Side-chain swaps in a minibinder against a Bosea acylphosphatase

The target was an acylphosphatase from an unclassified Bosea.

Target sequence: MTALRIIVSGVVQGVGYRQWLRERALLAGVAGWVRNRSDGTVEALLAGAPDTLEALVAEARKGPRGARVTDIERREASAADHADPDFPIAPSL

Starting binder sequence: VPRLITPEELAALREFGELLIAYGRELRREGASDEEVERHAFDVFIFLDGVDDIAEAGVEDPRVLRALLRLARRVKREKRRLVRAARRRQ

Folding the sequences together gives this model.
């Protein structure tokens, strides 16, 4: 199991991106969370098998039909990050 | 601090809603499989979640929100028609 934090840029807020990602993560068995950021991006913590995470990030680059993803930045997960198997939509930051 | 939704984000959501209406009508006309109906219903759920997000965040012009809610009602109606048509074929 590994963990990855991503920052998704583009037209990604107000188009159902967070809920879409949650549903994809739950189907894949990926734990974590997703939230909106005040700069218009979507942030997610993803925890699971490395190959599963890569497949989910590839899906995240497409997003739901209403989204237009322009970039996904990868960051290391912090020691304080806790992945939830229910993959909640976390409070906006 | 709530963020106002940009005009580009609003346009994307409106386009999404209009595509869902058109595609739902096409599926109903042609006779969709159960898988196609389920996939369409998921897309409708995602669209409606986007509408809820914008309503919660707020928009500067209340006429924009009212138009979006009218669109959401149209999308819901067409999805219901599709689901009903699919059930009648079973």
């Amino acid at each position: 199991m590994t963990a990855l934090r991503i920052i998704v840029s583009g037209v990604v807020q107000g188009v159902g991106y967070r809920q879409w990602l949650r549903e994809r993560a739950l189907l894949a068995g990926v734990a974590g969370w997703v939230r909106n950021r005040s700069d218009g991006t979507v942030e997610a913590l993803l925890a699971g098998a490395p190959d599963t995470l890569e497949a989910l990030v590839a899906e995240a680059r497409k997003g739901p039909r209403g989204a237009r993803v322009t970039d996904i930045e990868r960051r290391e997960a912090s020691a304080a990050d806790h992945a939830d198997p229910d993959f909640p939509i976390a409070p906006s930051l | 601090v709530p963020r106002l939704i940009t005009p580009e984000e609003l346009a994307a959501l409106r386009e999404f809603g209009e595509l869902l209406i058109a595609y739902g009508r096409e599926l109903r006309r042609e006779g969709a499989s159960d898988e196609e109906v389920e996939r369409h219903a998921f897309d409708v759920f995602i669209f409606l979640d986007g509408v809820d997000d914008i309503a919660e965040a707020g928009v500067e012009d209340p006429r924009v929100l009212r138009a979006l809610l009218r669109l959401a009602r149209r999308v819901k109606r067409e999805k219901r028609r599709l689901v009903r048509a699919a059930r009648r074929r079973q």

Every structure and binding outcome described here was predicted by computation, and none was measured.

1. D49H was predicted to destabilize the complex severely. Asp49, in the binder's second helix, had rested against the target's Gln19, whereas the histidine mutant could not be placed on the target with confidence. The imidazole ring may have been too bulky for this spot. The starting design remained the current lead.

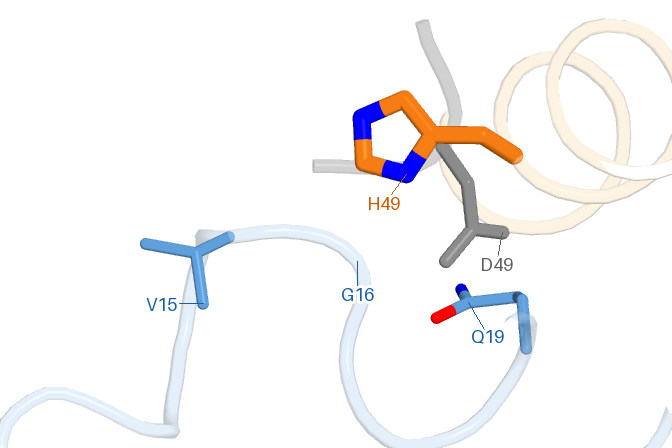
D49H is shown near target residues Val15, Gly16 and Gln19, with the old side chain in gray, the new one in orange and the target's residues in blue. Here and below, any dashes link polar atoms that lie close in one sampled model; only those that persist from model to model count as bonds in the text.

2. L19I came out ahead in the prediction. Leu19, in the binder's first helix, had made no consistent contact with the target, and isoleucine only grazed the target's Arg65. The swap moved a branch without changing size or hydrophobicity, and so faint a contact did little to explain the gain. This mutant became the current lead.

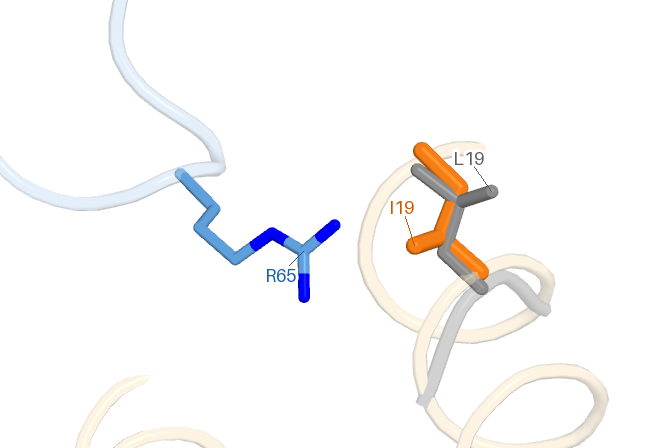
L19I is shown beside the target's Arg65.

3. D49T brought a large predicted loss and was dropped. Where the binder's Asp49 had leaned on the target's Gln19, there was now no reliable bound arrangement. Threonine is small, but it branches at the beta carbon, which may have crowded the interface or strained the second helix.

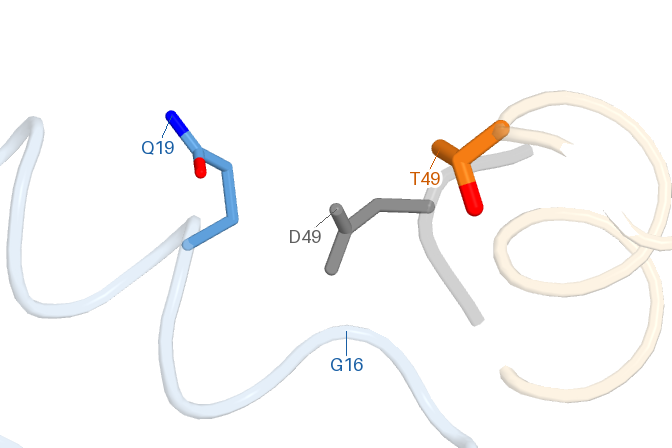
D49T is laid onto the earlier design's pose, next to target residues Gly16 and Gln19.

4. With G50Y, the modelled interaction got much weaker. Gly50, in the binder's second helix, had lightly brushed the target loop of Gly14, Val15 and Gly16. The tyrosine mutant had no convincing fit, probably because a large ring could not be housed where helix and loop came so close. Glycine stayed.

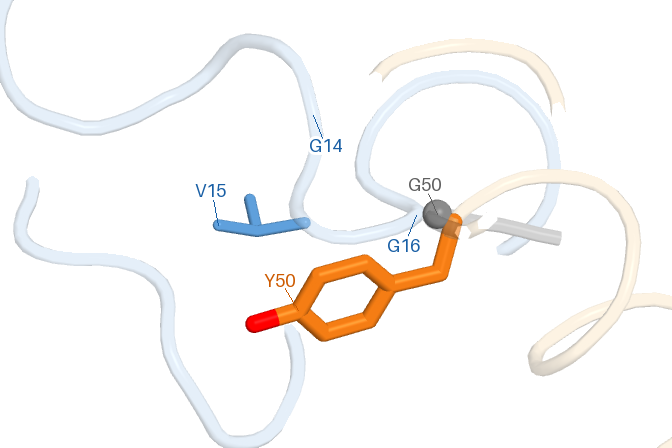
G50Y appears with the target's Gly14, Val15 and Gly16.

5. Y23E was predicted to stabilize the complex. Tyr23, in the binder's first helix, had only just reached the target's Arg65, while glutamate formed a salt bridge with it. A negative carboxylate likely suited the positive guanidinium group better than a glancing aromatic ring did. The swap joined L19I in the current lead.

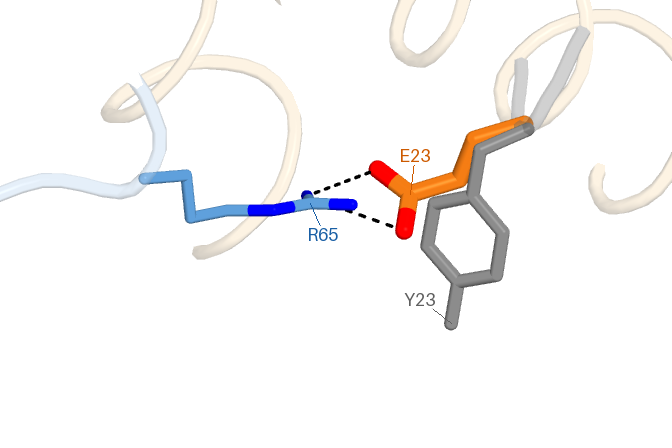
Y23E is drawn with Arg65 of the target.

6. D49A/I54V gave a predicted gain. Both positions, in the binder's second helix, kept their partners: Ala49 lay against the target's Gln19, and Val54 against its Gly14. Smaller side chains may have let the helix sit more comfortably, and alanine also favors helical structure, but the benefit could not be assigned to either swap alone. Both were carried forward.

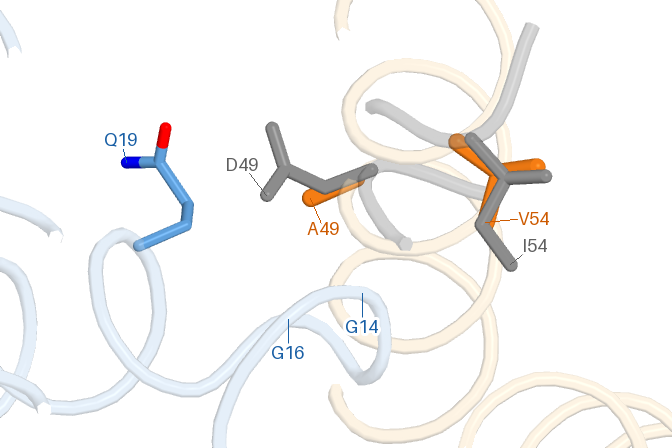
D49A/I54V is shown among target residues Gly14, Gly16 and Gln19.

7. R3Y came out behind in the prediction. Arg3, in a loop near the binder's N terminus, had hydrogen-bonded to the target's Gln13 and lain against its Ser38 and Gly40. Tyrosine touched all three but lacked the hydrogen bond, and the binder's Leu13 also lost contact with the target's Val15. Packing alone apparently could not replace the polar interaction, and Arg3 was retained.

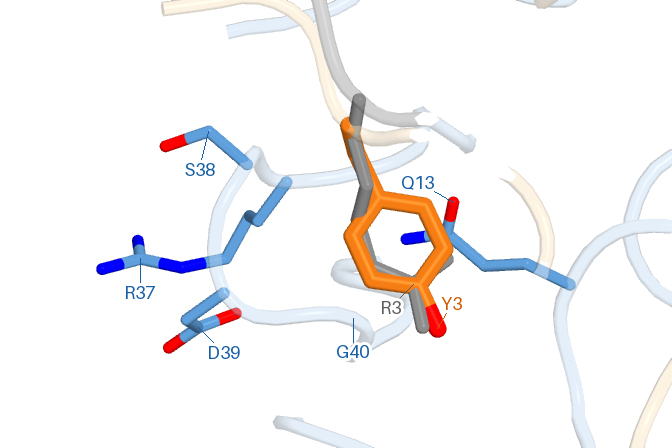
R3Y is shown with the target's Gln13 and its stretch from Arg37 to Gly40.

8. F45Y left the modelled interaction essentially unchanged. Phe45, in the binder's second helix, had pressed against Gln19 and Glu23 of the target. Tyrosine preserved that packing and added hydrogen bonds to both. Such bonds compete with bonds to water, which may be why they brought no clear benefit. The current lead kept phenylalanine.

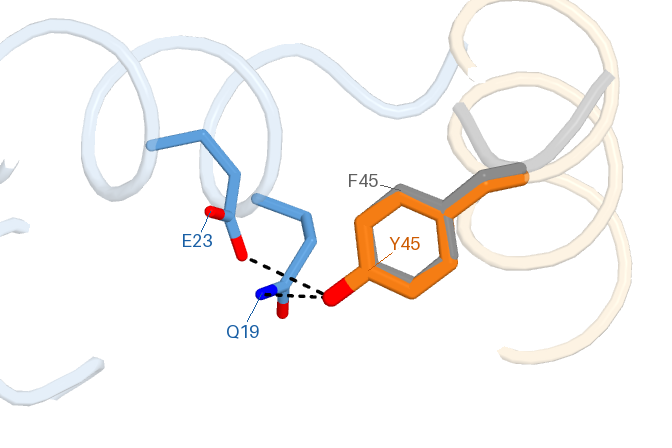
F45Y appears beside the target's Gln19 and Glu23.

9. A49S came out about level in the prediction and was not adopted. Serine sat against the target's Gln19 just as alanine had. Taken with the histidine and threonine mutants, this suggested that binder position 49 tolerated a hydroxyl group, and that a ring or a beta branch was the likelier obstacle.

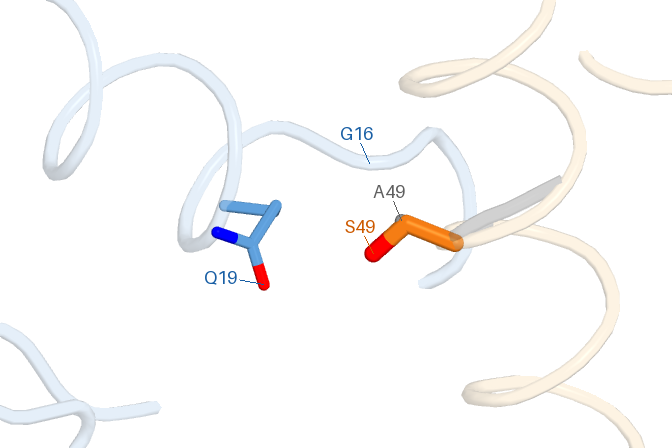
A49S is drawn near target residues Gly16 and Gln19.

10. R3A/G50V was predicted to destabilize the complex greatly, and no dependable binding position emerged. Alanine removed the binder side chain that had bonded to the target's Gln13, while valine added bulk facing the target loop from Gly14 to Gly16. Either swap, or both, could have been responsible, and neither was kept.

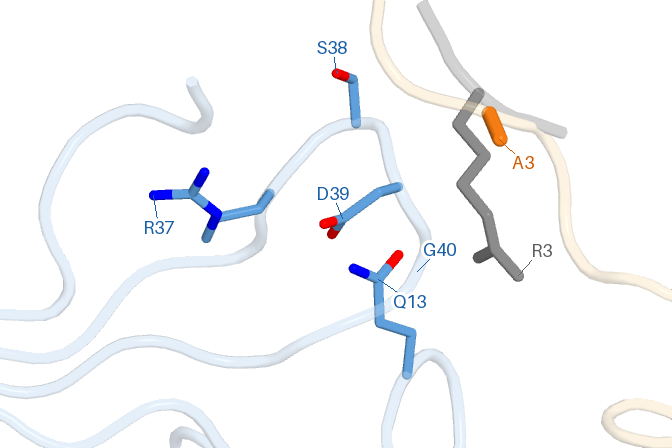
R3A is overlaid on the earlier design's pose, with the target's Gln13 and Arg37 through Gly40.

11. I46M fell far behind in the prediction. Ile46, in the binder's second helix, had nestled among the target's Gly16, Gln19, Trp20 and Pro64, but with methionine the binder's placement became uncertain. Both residues are hydrophobic, so shape probably mattered: compact isoleucine may have filled a hollow that a longer, more flexible chain fitted poorly. Isoleucine stayed.

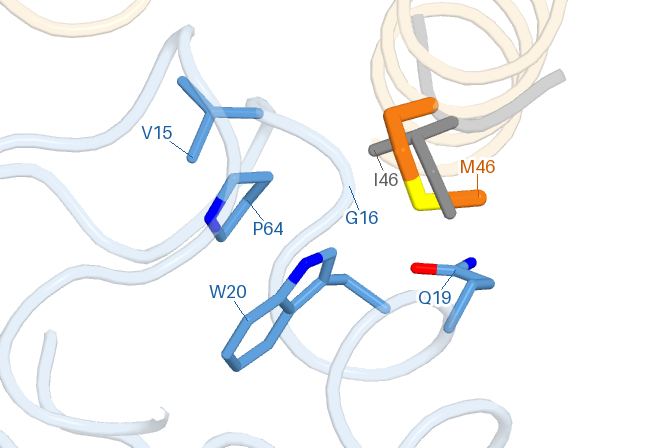
I46M is shown amid target residues Val15, Gly16, Gln19, Trp20 and Pro64.

12. R3E/E9F produced a large predicted loss and was set aside. The first swap reversed the charge of the binder's Arg3, a partner of the target's Gln13. The second put an aromatic ring in the first helix, where Glu9 had lain against the target's Val11 and Gln13. No trustworthy complex was obtained, and the two effects could not be separated.

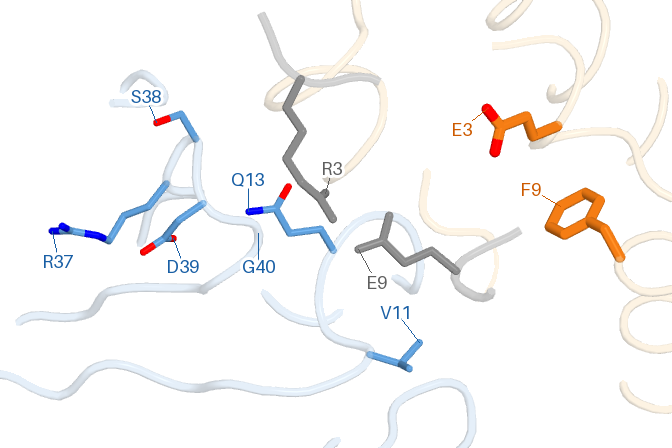
R3E/E9F is laid onto the earlier design's pose, near target residues including Val11, Gln13, Ser38 and Gly40.

13. With R3T/D43Y, the modelled interaction got far weaker, and the binder had no well-defined place on the target. Threonine was probably too short to reproduce arginine's bond to the target's Gln13. In the binder's second helix, neutral tyrosine could not maintain the salt bridge from Asp43 to the target's Arg65. Either loss might have mattered, and the current lead stood.

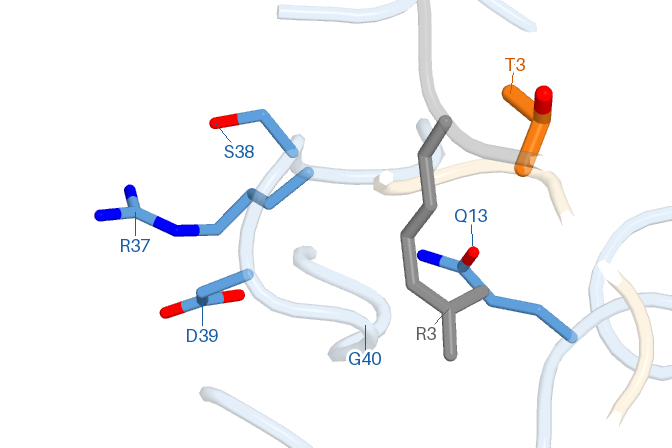
R3T appears with the target's Gln13 and Arg37 through Gly40.

14. D53P was predicted to destabilize the complex sharply. Asp53, in the binder's second helix, had formed a salt bridge with the target's Arg18, and the mutant yielded no reliable bound structure. Proline lacks both the charge and the backbone amide hydrogen that a helix uses, so it may have disturbed the fold as well as the contact. Aspartate was kept.

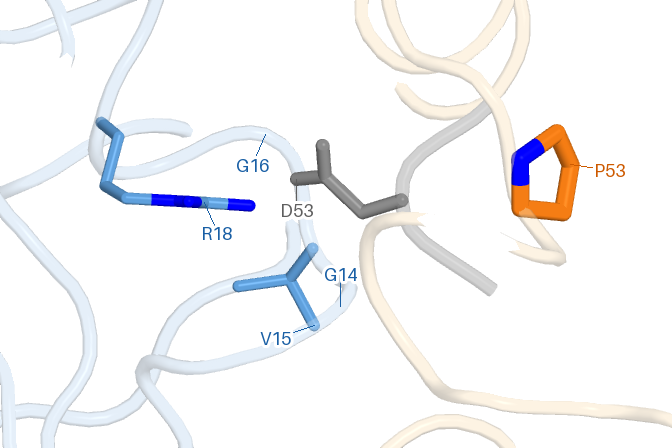
D53P is shown with target residues Gly14, Val15, Gly16 and Arg18.

15. I5R/F42R made no appreciable difference to the prediction. Ile5, in the binder's N-terminal loop, had skimmed the target's Gln13 and Gly14, whereas Arg5 lay against Gln13 and hydrogen-bonded to it. In the second helix, Phe42 had contacted the target's Trp20 and Glu23, but Arg42 found no lasting partner. Elsewhere, the binder's Asp53 gained packing and a backbone hydrogen bond at the target's Gly14, plus a hydrogen bond to its Asn36. The binder's Arg3 and Leu13 lost touch with the target's Ser38 and Val15, respectively. Gains and losses may have cancelled, and neither swap was carried forward.

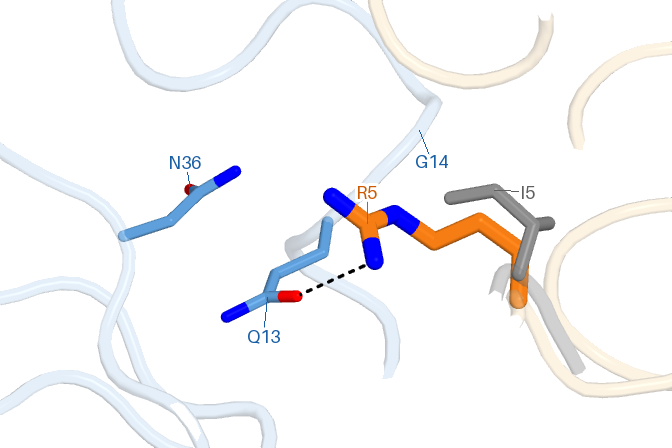
I5R is drawn with the target's Gln13, Gly14 and Asn36.

16. D43K led to a large predicted loss, leaving the binding geometry unresolved. The binder's Asp43 had paired with the target's Arg65, and lysine presumably turned that attraction into repulsion. This single swap supported the value of an acidic side chain there more directly than R3T/D43Y had. The current lead was unchanged.

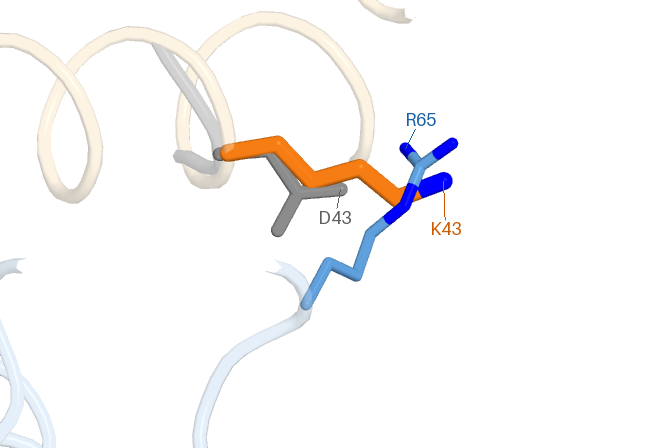
D43K is overlaid on the earlier design's pose beside the target's Arg65.

The best design overall was mutant 6, which carried L19I/Y23E/D49A/I54V and came out far ahead of the starting design in the prediction.

Final binder sequence: VPRLITPEELAALREFGEILIAEGRELRREGASDEEVERHAFDVFIFLAGVDDVAEAGVEDPRVLRALLRLARRVKREKRRLVRAARRRQ

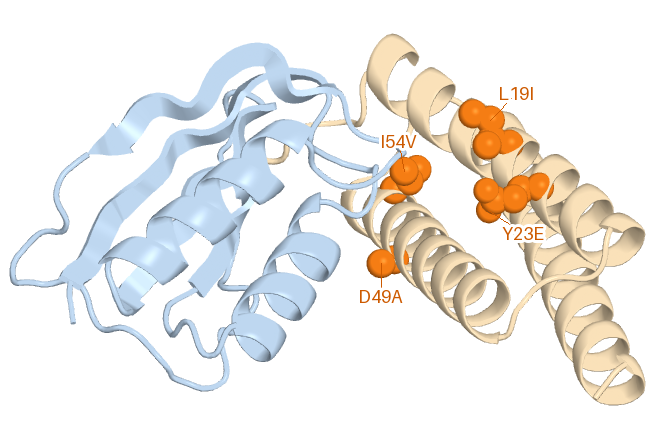
The whole final complex is shown with the target in pale blue, the binder in pale orange and the side chains that differ from the start as orange spheres.

Against this target, the predictions favored acidic binder residues facing the target's arginines: Glu23 and Asp43 at Arg65, Asp53 at Arg18, and Glu8, which was never varied, at Arg68. They also favored keeping the binder's Arg3, with its hydrogen bond to the target's Gln13.

Hydrophobic packing centered on the binder's Ile46, beside the target's Trp20 and Pro64. Binder position 45 accepted either phenylalanine or tyrosine. The binder's Phe42 also met Trp20, though it was replaceable when I5R came with the swap. Leu13 and Phe16 of the binder, both untested, covered the target's Val15 and its Arg65 and Gly66, respectively, and isoleucine was preferred to leucine at binder position 19.

Opposite the target's Gln19 and its loop from Gly14 to Gly16, the predictions favored small binder residues: alanine or serine at 49, glycine at 50 and, in company with Ala49, valine at 54. They argued against a ring or beta branch at 49, bulk at 50, methionine at 46, positive charge at 43 and proline at 53.